Mutating a minibinder against a haloacid dehalogenase

The target was a type II haloacid dehalogenase from sordariomyceta.

Target sequence: MSNKKTIIAFDLYGTLLSTSSIAHELALHFGDEKAQSIAALWRRYQLEYTFRMNSMSLYKPFLEITHTSLYHALSEHKLSLSEADVGRIMNAYNSLTIFPDVSSGLENLAKDTEIIAHVFSNGTNEMVSESVNKSPQLSGFRQLFKELITVEEVECYKPHPKVYEHLVRKARGDVRREDREGVWLVSGNPFDIVGARAVGLQTCWVDRMGDGWMDRLGELASGGPHVVVKGVDEAVREIQRMSRS

Starting binder sequence: DIVEEYRSLEARVYGDDGDDAADFASMSPEQRVAQAIILLKNAKQDGLDSETIREVEALLERAERQAEAEEAS

Predicted starting complex, target first:
């Protein structure tokens, strides 16, 4: 079909949902300073574990990765929590808050009939479904997302090419070069941008820290983002502008 | 009445009787407008027939009038 609509696949954790908001739950136990450090390290090990699983040709669900990497971050801080407290933190993970720019971006997109939106995540089907459906800020947008696409369906983590091919197959029905045209990844995660770029997707990086594009792995691979923005609201506007003739 | 209309159109657009739709009844008028906007987007995007699209447009207008009426009071 020559008349393909533009696709936006939104990364979830670190793009729509702030993973640093978990620091509030940790601060109840350790105070604000340590909570920020633990949350940052936890996110780093969480992602590192997914890369290591890919390298070993293994898969464990993201929930297990998230749970296990919390203990790693706590141990490195010389801290511990009871199983009950870990359980509470893990449950709060499913109700992370959105970034401030997300609602207006999604509201804009809700009025656009030419762009199809998906969620595309390292999370499990259950984690992603709960994160979208139980979030007060995202649940009203659930039906905006045509699919909640996860890596669990192919048991391999971003940035493996197989995961982005899975996205294209779900969105377009096939994975030929022409099927990748007009498929955008919107992500705050540099590794996700580089991975999507490597399989020929269009890429919009959301600069959450305001530091500019610092990742250099793209120089050794397929390059950096096609578009850099400061928020999901700007991402939607830029993609809308670029998809017009 | 608007709740029953939404549920009927929701089933035609999404193909789902949906427990998700149970929340429409408890939504504020502004939230109902937002849901009708998304429903309209999806009906157009999925290429549904013009009669269904017109019914969703009418639903959106009703939701908008109810939101305006509550704001005025």
């Amino acid at each position: 079909m020559s008349n393909k609509k533009t696709i936006i696949a939104f990364d979830l954790y670190g793009t729509l949902l702030s993973t640093s908001s978990i620091a509030h739950e940790l601060a109840l136990h350790f105070g604000d300073e340590k909570a920020q450090s633990i949350a940052a390290l936890w996110r780093r090990y969480q992602l590192e574990y997914t890369f290591r699983m890919n390298s070993m040709s293994l898969y464990k669900p993201f929930l297990e990765i998230t749970h296990t990497s919390l203990y790693h971050a706590l141990s490195e801080h010389k801290l511990s929590l009871s199983e009950a407290d870990v359980g509470r933190i893990m449950n709060a993970y499913n109700s992370l808050t959105i970034f401030p720019d997300v609602s207006s971006g999604l509201e804009n997109l809700a009025k656009d009939t030419e762009i199809i939106a998906h969620v595309f995540s390292n999370g499990t089907n259950e984690m992603v479904s709960e994160s979208v459906n139980k979030s007060p800020q995202l649940s009203g947008f659930r039906q905006l997302f045509k699919e909640l696409i996860t890596v669990e369906e192919v048991e391999c983590y971003k940035p493996h090419p197989k995961v982005y091919e899975h996205l294209v197959r779900k969105a377009r029905g096939d994975v030929r070069r022409e099927d990748r045209e007009g498929v955008w990844l919107v992500s705050g995660n540099p590794f996700d941008i580089v991975g999507a770029r490597a399989v020929g997707l269009q890429t919009c990086w959301v600069d959450r820290m305001g530091d500019g594009w610092m990742d250099r792995l793209g120089e050794l691979a397929s390059g950096g983002p096609h578009v850099v923005v400061k928020g999901v609201d700007e991402a939607v506007r830029e993609i809308q502008r670029m998809s017009r003739s | 009445d608007i709740v029953e209309e939404y549920r009927s159109l929701e089933a035609r657009v999404y193909g789902d009787d949906g427990d998700d739709a149970a929340d429409f009844a408890s939504m504020s008028p502004e939230q109902r407008v937002a849901q009708a906007i998304i429903l309209l987007k999806n009906a157009k995007q999925d290429g549904l027939d013009s009669e269904t699209i017109r019914e969703v447009e009418a639903l959106l207008e009703r939701a908008e009038r109810q939101a305006e009426a509550e704001e005025a009071s």

Every structure and every effect on binding described here was predicted by computer, not measured.

The first mutant changed Ile37 to Leu and Asn42 to Thr in the binder's second helix, and came out behind the starting design in the prediction. Ile37 had rested against target Ala110 and Lys111, whereas leucine kept only Lys111. The shorter Thr42 lost asparagine's hydrogen bond to the backbone of target Gln143. The starting design remained the incumbent, the best so far.

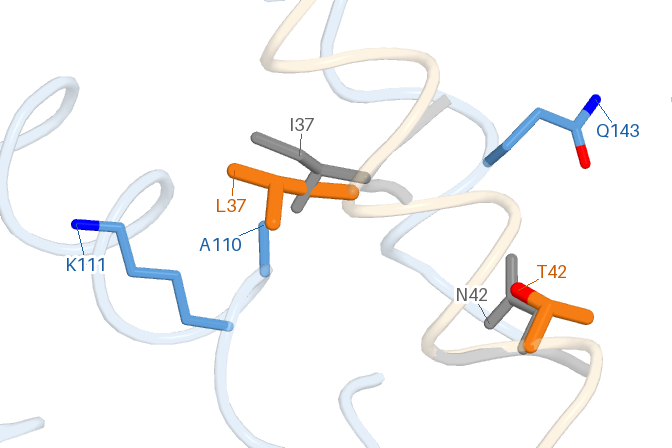
Ile37 to Leu and Asn42 to Thr near target Ala110, Lys111 and Gln143, with old side chains gray, new ones orange and target residues blue. The close-ups each come from a single predicted structure, whose polar contacts are dashed; the description keeps to bonds found in a majority of the models.

Pairing Lys41 to Asn with Asn42 to Thr made the modelled interaction far weaker, and no reliable pose emerged. Lys41, also on the second helix, had lain against target Ala110 and Leu144 while hydrogen bonding to the backbone of Asp112 and Ile115. Asparagine is probably too short to do both jobs, although Thr42 may have shared the blame.

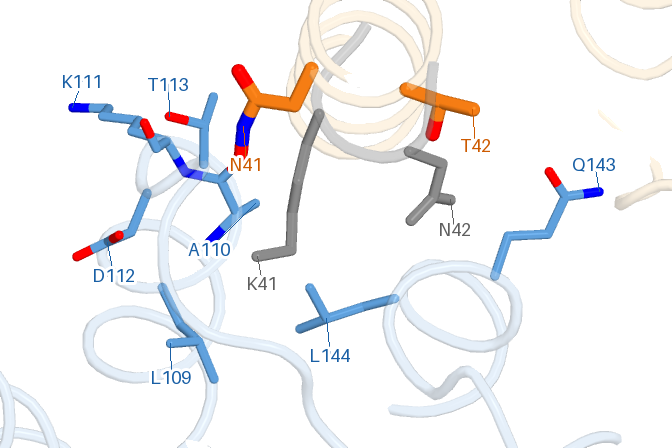
Lys41 to Asn and Asn42 to Thr, with target Ala110, Asp112, Gln143 and Leu144.

With Ala34 to Leu and Ile38 to Leu, the modelled interaction got stronger. Ala34 had made no lasting contact, but Leu34 reached target Phe141. Position 38, a helical turn away, gave up Phe141, kept Gln143 and gained the target's Ala110 and Leu144. Together the leucines seemed to cover this largely hydrophobic patch more fully, and both entered the incumbent.

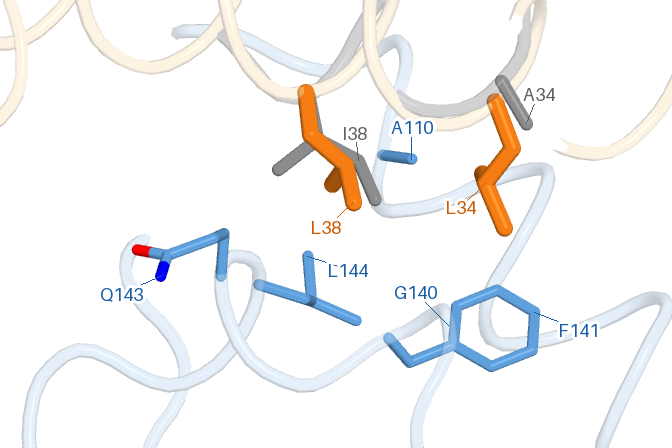
Ala34 to Leu and Ile38 to Leu, with target Ala110, Phe141, Gln143 and Leu144.

Asp17 to Arg and Asp19 to Glu, in a binder loop, left the prediction essentially unchanged. Arg17 only grazed target Gln143 and Lys146, much as aspartate had grazed Gln143, and neither acid at position 19 found a steady partner. The incumbent stayed.

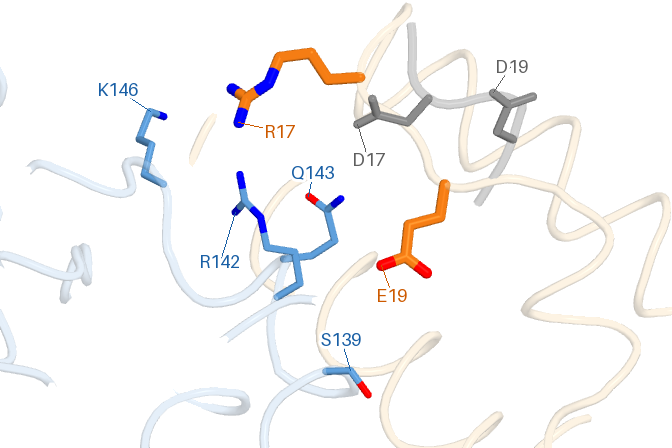
Asp17 to Arg and Asp19 to Glu, with target Arg142, Gln143 and Lys146.

A mutant carrying Leu38 to His and Gln45 to Leu came out far behind in the prediction. His38 hydrogen bonded to the backbone of target Gly140 and touched Phe141, but lost Ala110. Farther along the helix, Leu45 lay against target Lys5 and Ile116 and could not make glutamine's backbone hydrogen bonds to Thr113 and Ile115. A polar ring in a hydrophobic patch may have been costly, as may the lost bonds.

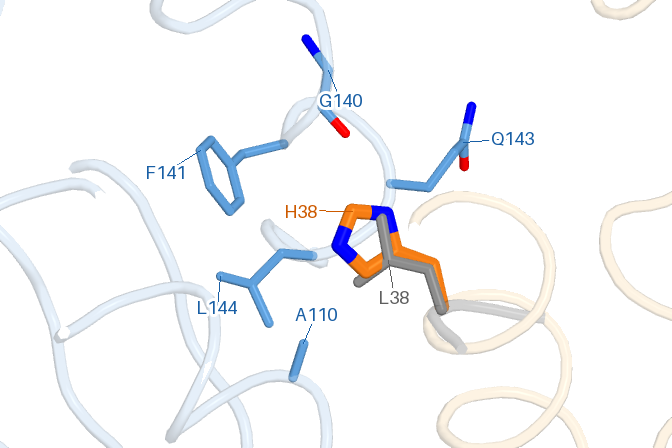
Leu38 to His, with target Ala110, Gly140, Phe141, Gln143 and Leu144.

Leu34 to Met with Asp46 to Glu finished level with the incumbent in the prediction and was not kept. Both preserved the existing chemistry. Met34 still touched target Phe141, adding Glu107, and Glu46, on the same helix, maintained the salt bridge to target Lys146.

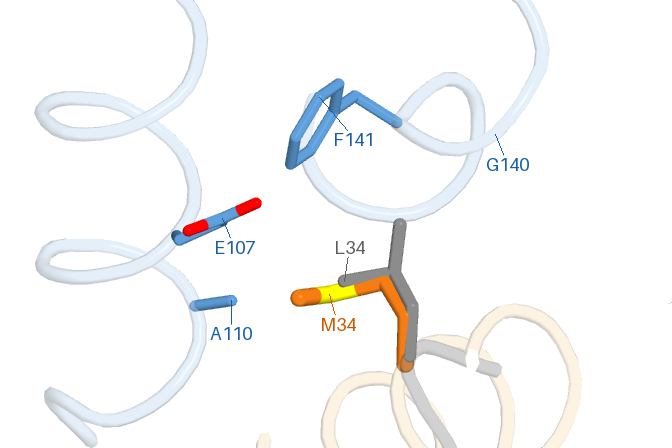
Leu34 to Met, with target Glu107 and Phe141.

After Ile37 to Tyr and Asn42 to Glu, the modelled interaction was about as strong as before. Tyr37 covered target Ala110 and Lys111 as isoleucine had. Glu42 traded the backbone hydrogen bond to target Gln143 for a salt bridge with Lys146, perhaps an even exchange. Neither was adopted.

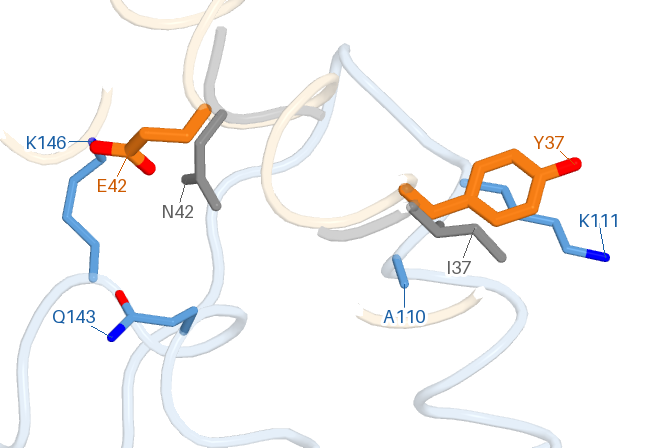
Ile37 to Tyr and Asn42 to Glu, with target Ala110, Lys111, Gln143 and Lys146.

Changing Leu34 to Tyr and Asp46 to Asn weakened the modelled interaction sharply. Tyr34 lay against target Glu107 instead of Phe141, suggesting that its rigid ring did not fit where leucine and methionine had. Uncharged Asn46 lost the salt bridge to target Lys146 and found no replacement.

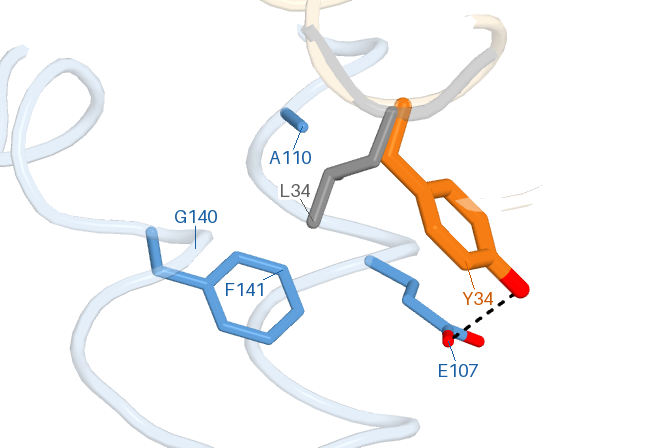
Leu34 to Tyr, with target Glu107 and Phe141.

The loop mutations Asp17 to Arg and Asp20 to Leu came out ahead in the prediction. Arg17 now formed a salt bridge with target Glu147 and a hydrogen bond to the Lys146 backbone, despite lying near the positive Arg142. Asp20 had hydrogen bonded to target Gln143; Leu20 packed against it and bonded through its own backbone. Binder Asp19 also paired with target Arg142, and binder Gln35 gained a hydrogen bond to Gln143. Since Arg17 had achieved little alongside Glu19 and Asp20, its effect apparently depended on its neighbours. This mutant became the incumbent.

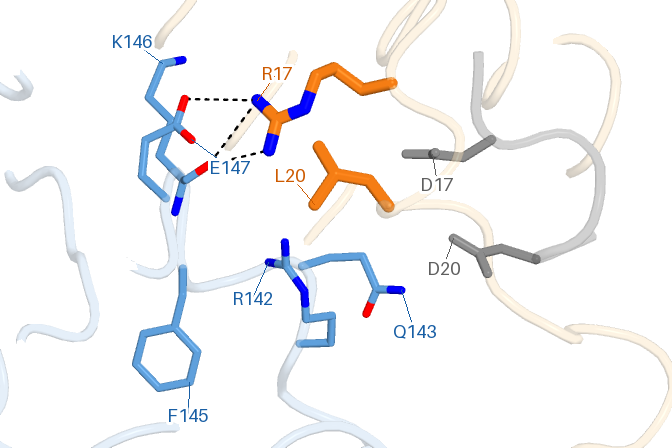
Asp17 to Arg and Asp20 to Leu, with the old binder overlaid on the new pose beside target Arg142, Gln143, Lys146 and Glu147.

Ile37 to Gln together with Leu38 to Tyr gave a much weaker modelled interaction. Polar Gln37 only brushed target Ala110 and Lys111, where isoleucine had packed. Tyr38 kept leucine's partners and added target Phe141 and a hydrogen bond to the Gly140 backbone. As with histidine, that bond came with a poorer prediction, so a ring may be too bulky here, though Gln37 could also have been responsible.

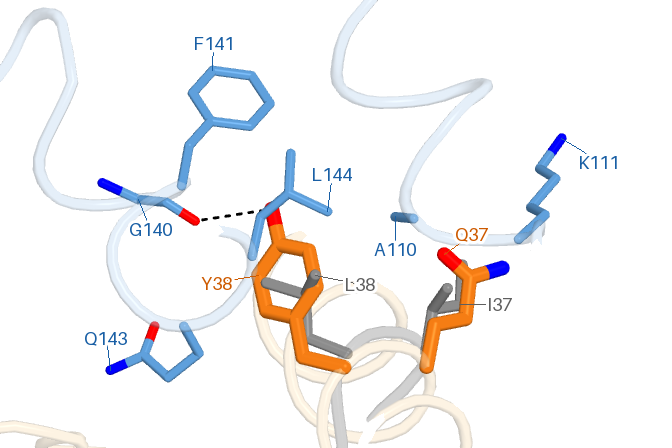
Ile37 to Gln and Leu38 to Tyr, with target Ala110, Lys111, Gly140 and Phe141.

The mutant with Ala22 to Asn and Leu34 to Glu fell behind in the prediction. Loop position 22 hardly met target Gln143 with either side chain. Glu34 gave up Phe141 and placed a negative charge near target Glu107, the likelier cause. Binder Gln35 also lost its hydrogen bond to Gln143.

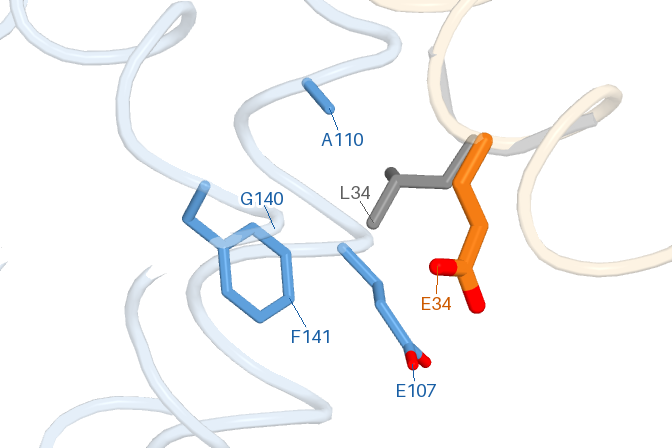
Leu34 to Glu, with target Glu107 and Phe141.

Leu38 to Gln and Gln45 to Trp landed far behind the incumbent in the prediction. Gln38 hydrogen bonded to the target's Ala110 backbone but kept only Leu144 as a packing partner. Trp45 exchanged glutamine's hydrogen bonds for broad contact with target Lys5, Ile7, Ile116, Lys146 and Arg172. Binder Tyr14 and Leu20 lost target Gln143 despite new contacts from Ala21 and Leu34, suggesting that the binder had shifted, possibly to accommodate the large ring.

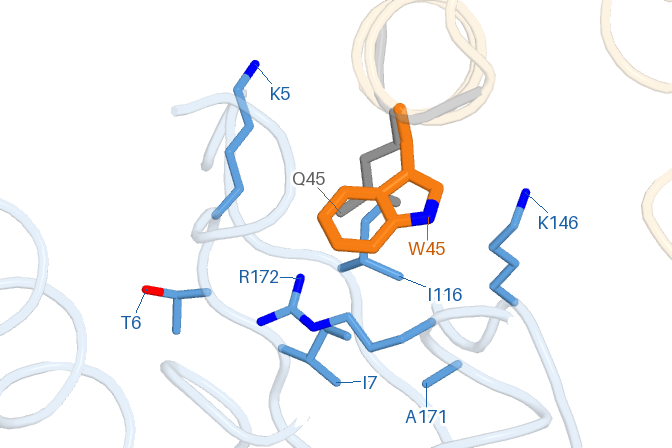
Gln45 to Trp, with the old binder overlaid on the new pose beside target Lys5, Ile7, Ile116, Lys146 and Arg172.

When Ala22 to Val was combined with Leu38 to Val, the modelled interaction got weaker. Val22 gained packing against target Gln143, but Val38 no longer reached Ala110 or Leu144, and binder Gln35 lost its hydrogen bond to Gln143. Valine is hydrophobic, but was probably too short for position 38.

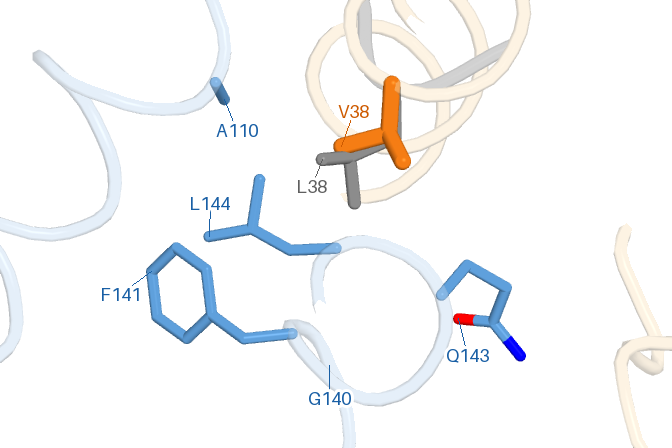
Leu38 to Val, with target Ala110, Gln143 and Leu144.

Gln45 to Asn and Asp46 to Met made little difference to the prediction, and the incumbent stood. Asn45 retained target Ile116 but lost the backbone hydrogen bonds to Thr113 and Ile115, while Met46 lost the Lys146 salt bridge. These polar contacts therefore seemed dispensable, pointing to positions 34 and 38, or an unsuitable replacement at 45, in the earlier setbacks involving them.

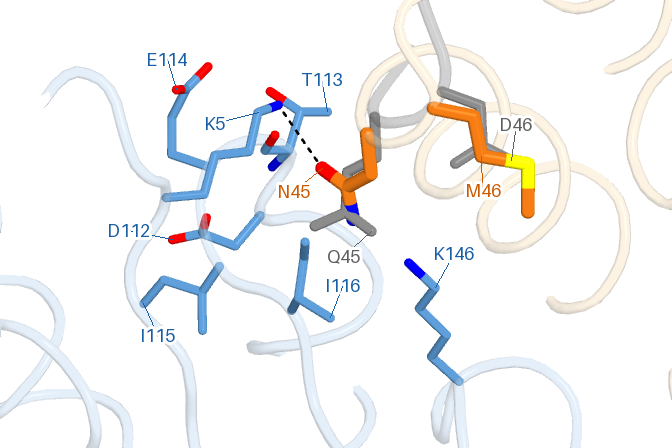
Gln45 to Asn and Asp46 to Met, with target Thr113, Ile115, Ile116 and Lys146.

Arg17 to Val with Lys41 to Met came out behind in the prediction. Val17 lost arginine's links to target Lys146 and Glu147, and binder Asp19 and Leu20 let go as well. Met41 still packed against target Ala110 and Leu144, adding Thr113, but lacked the amino group that had bonded to the backbone of Leu109, Asp112 and Ile115. A new hydrogen bond from binder Asn42 to target Lys146 did not compensate.

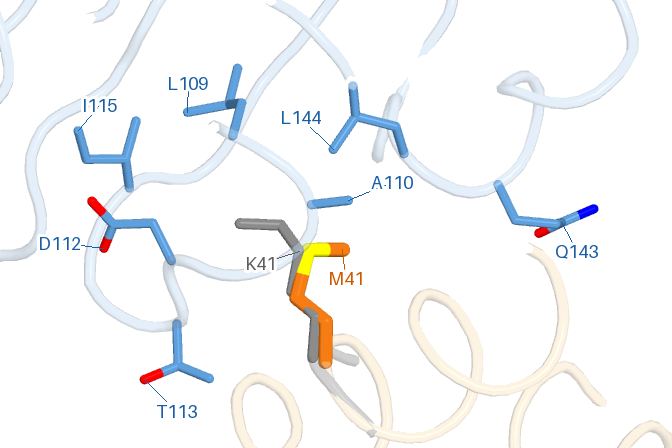
Lys41 to Met, with target Leu109, Ala110, Asp112, Ile115 and Leu144.

Replacing loop residues, Asp19 to Ala and Leu20 to Met, weakened the modelled interaction. Ala19 could not form the salt bridge to target Arg142, and Met20 did not hold Gln143. The unchanged binder Arg17 lost its contacts too, again suggesting that these loop residues engaged as a unit.

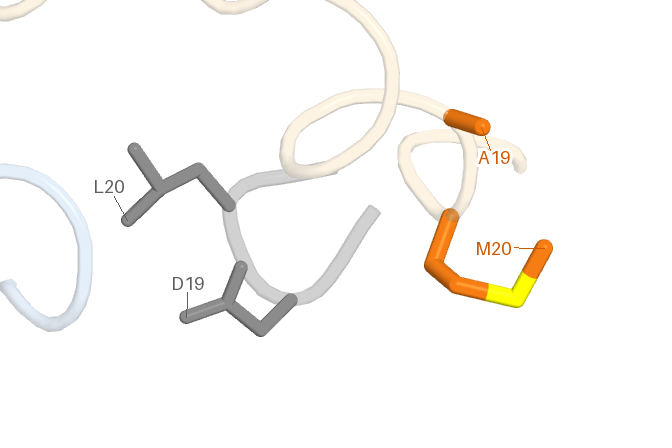
Asp19 to Ala and Leu20 to Met, with the old binder overlaid on the new pose and no target residue near enough to draw.

The best design overall carried Asp17 to Arg, Asp20 to Leu, Ala34 to Leu and Ile38 to Leu. It came out far ahead of the start in the prediction, with a confidently modelled interface.

Final binder sequence: DIVEEYRSLEARVYGDRGDLAADFASMSPEQRVLQAILLLKNAKQDGLDSETIREVEALLERAERQAEAEEAS

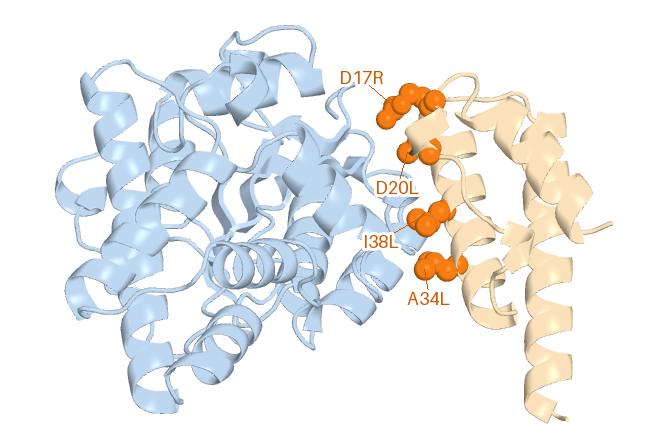
The final complex, with the target pale blue, the binder pale orange and side chains that differ from the start as orange spheres.

Because mutations came in pairs, preferences at single positions remain inferences. Against this target, the predictions favor medium-sized hydrophobic side chains on the patch formed by target Ala110, Phe141 and Leu144: leucine or methionine at binder position 34 and leucine at 38. They favor isoleucine or tyrosine at 37, covering target Ala110 and Lys111, and lysine at 41, long enough to pack and still donate hydrogen bonds to the target backbone. In the binder loop, they favor Arg17, Asp19 and Leu20 together, meeting target Glu147, Arg142 and Gln143 respectively.

Binder positions 42, 45 and 46 appeared more forgiving, although mutants with threonine at 42, or leucine or tryptophan at 45, all fell behind. The predictions argue against an acid or tyrosine at 34, rings and polar or short side chains at 38, removing the amino group at 41, and breaking up the loop's cooperating residues.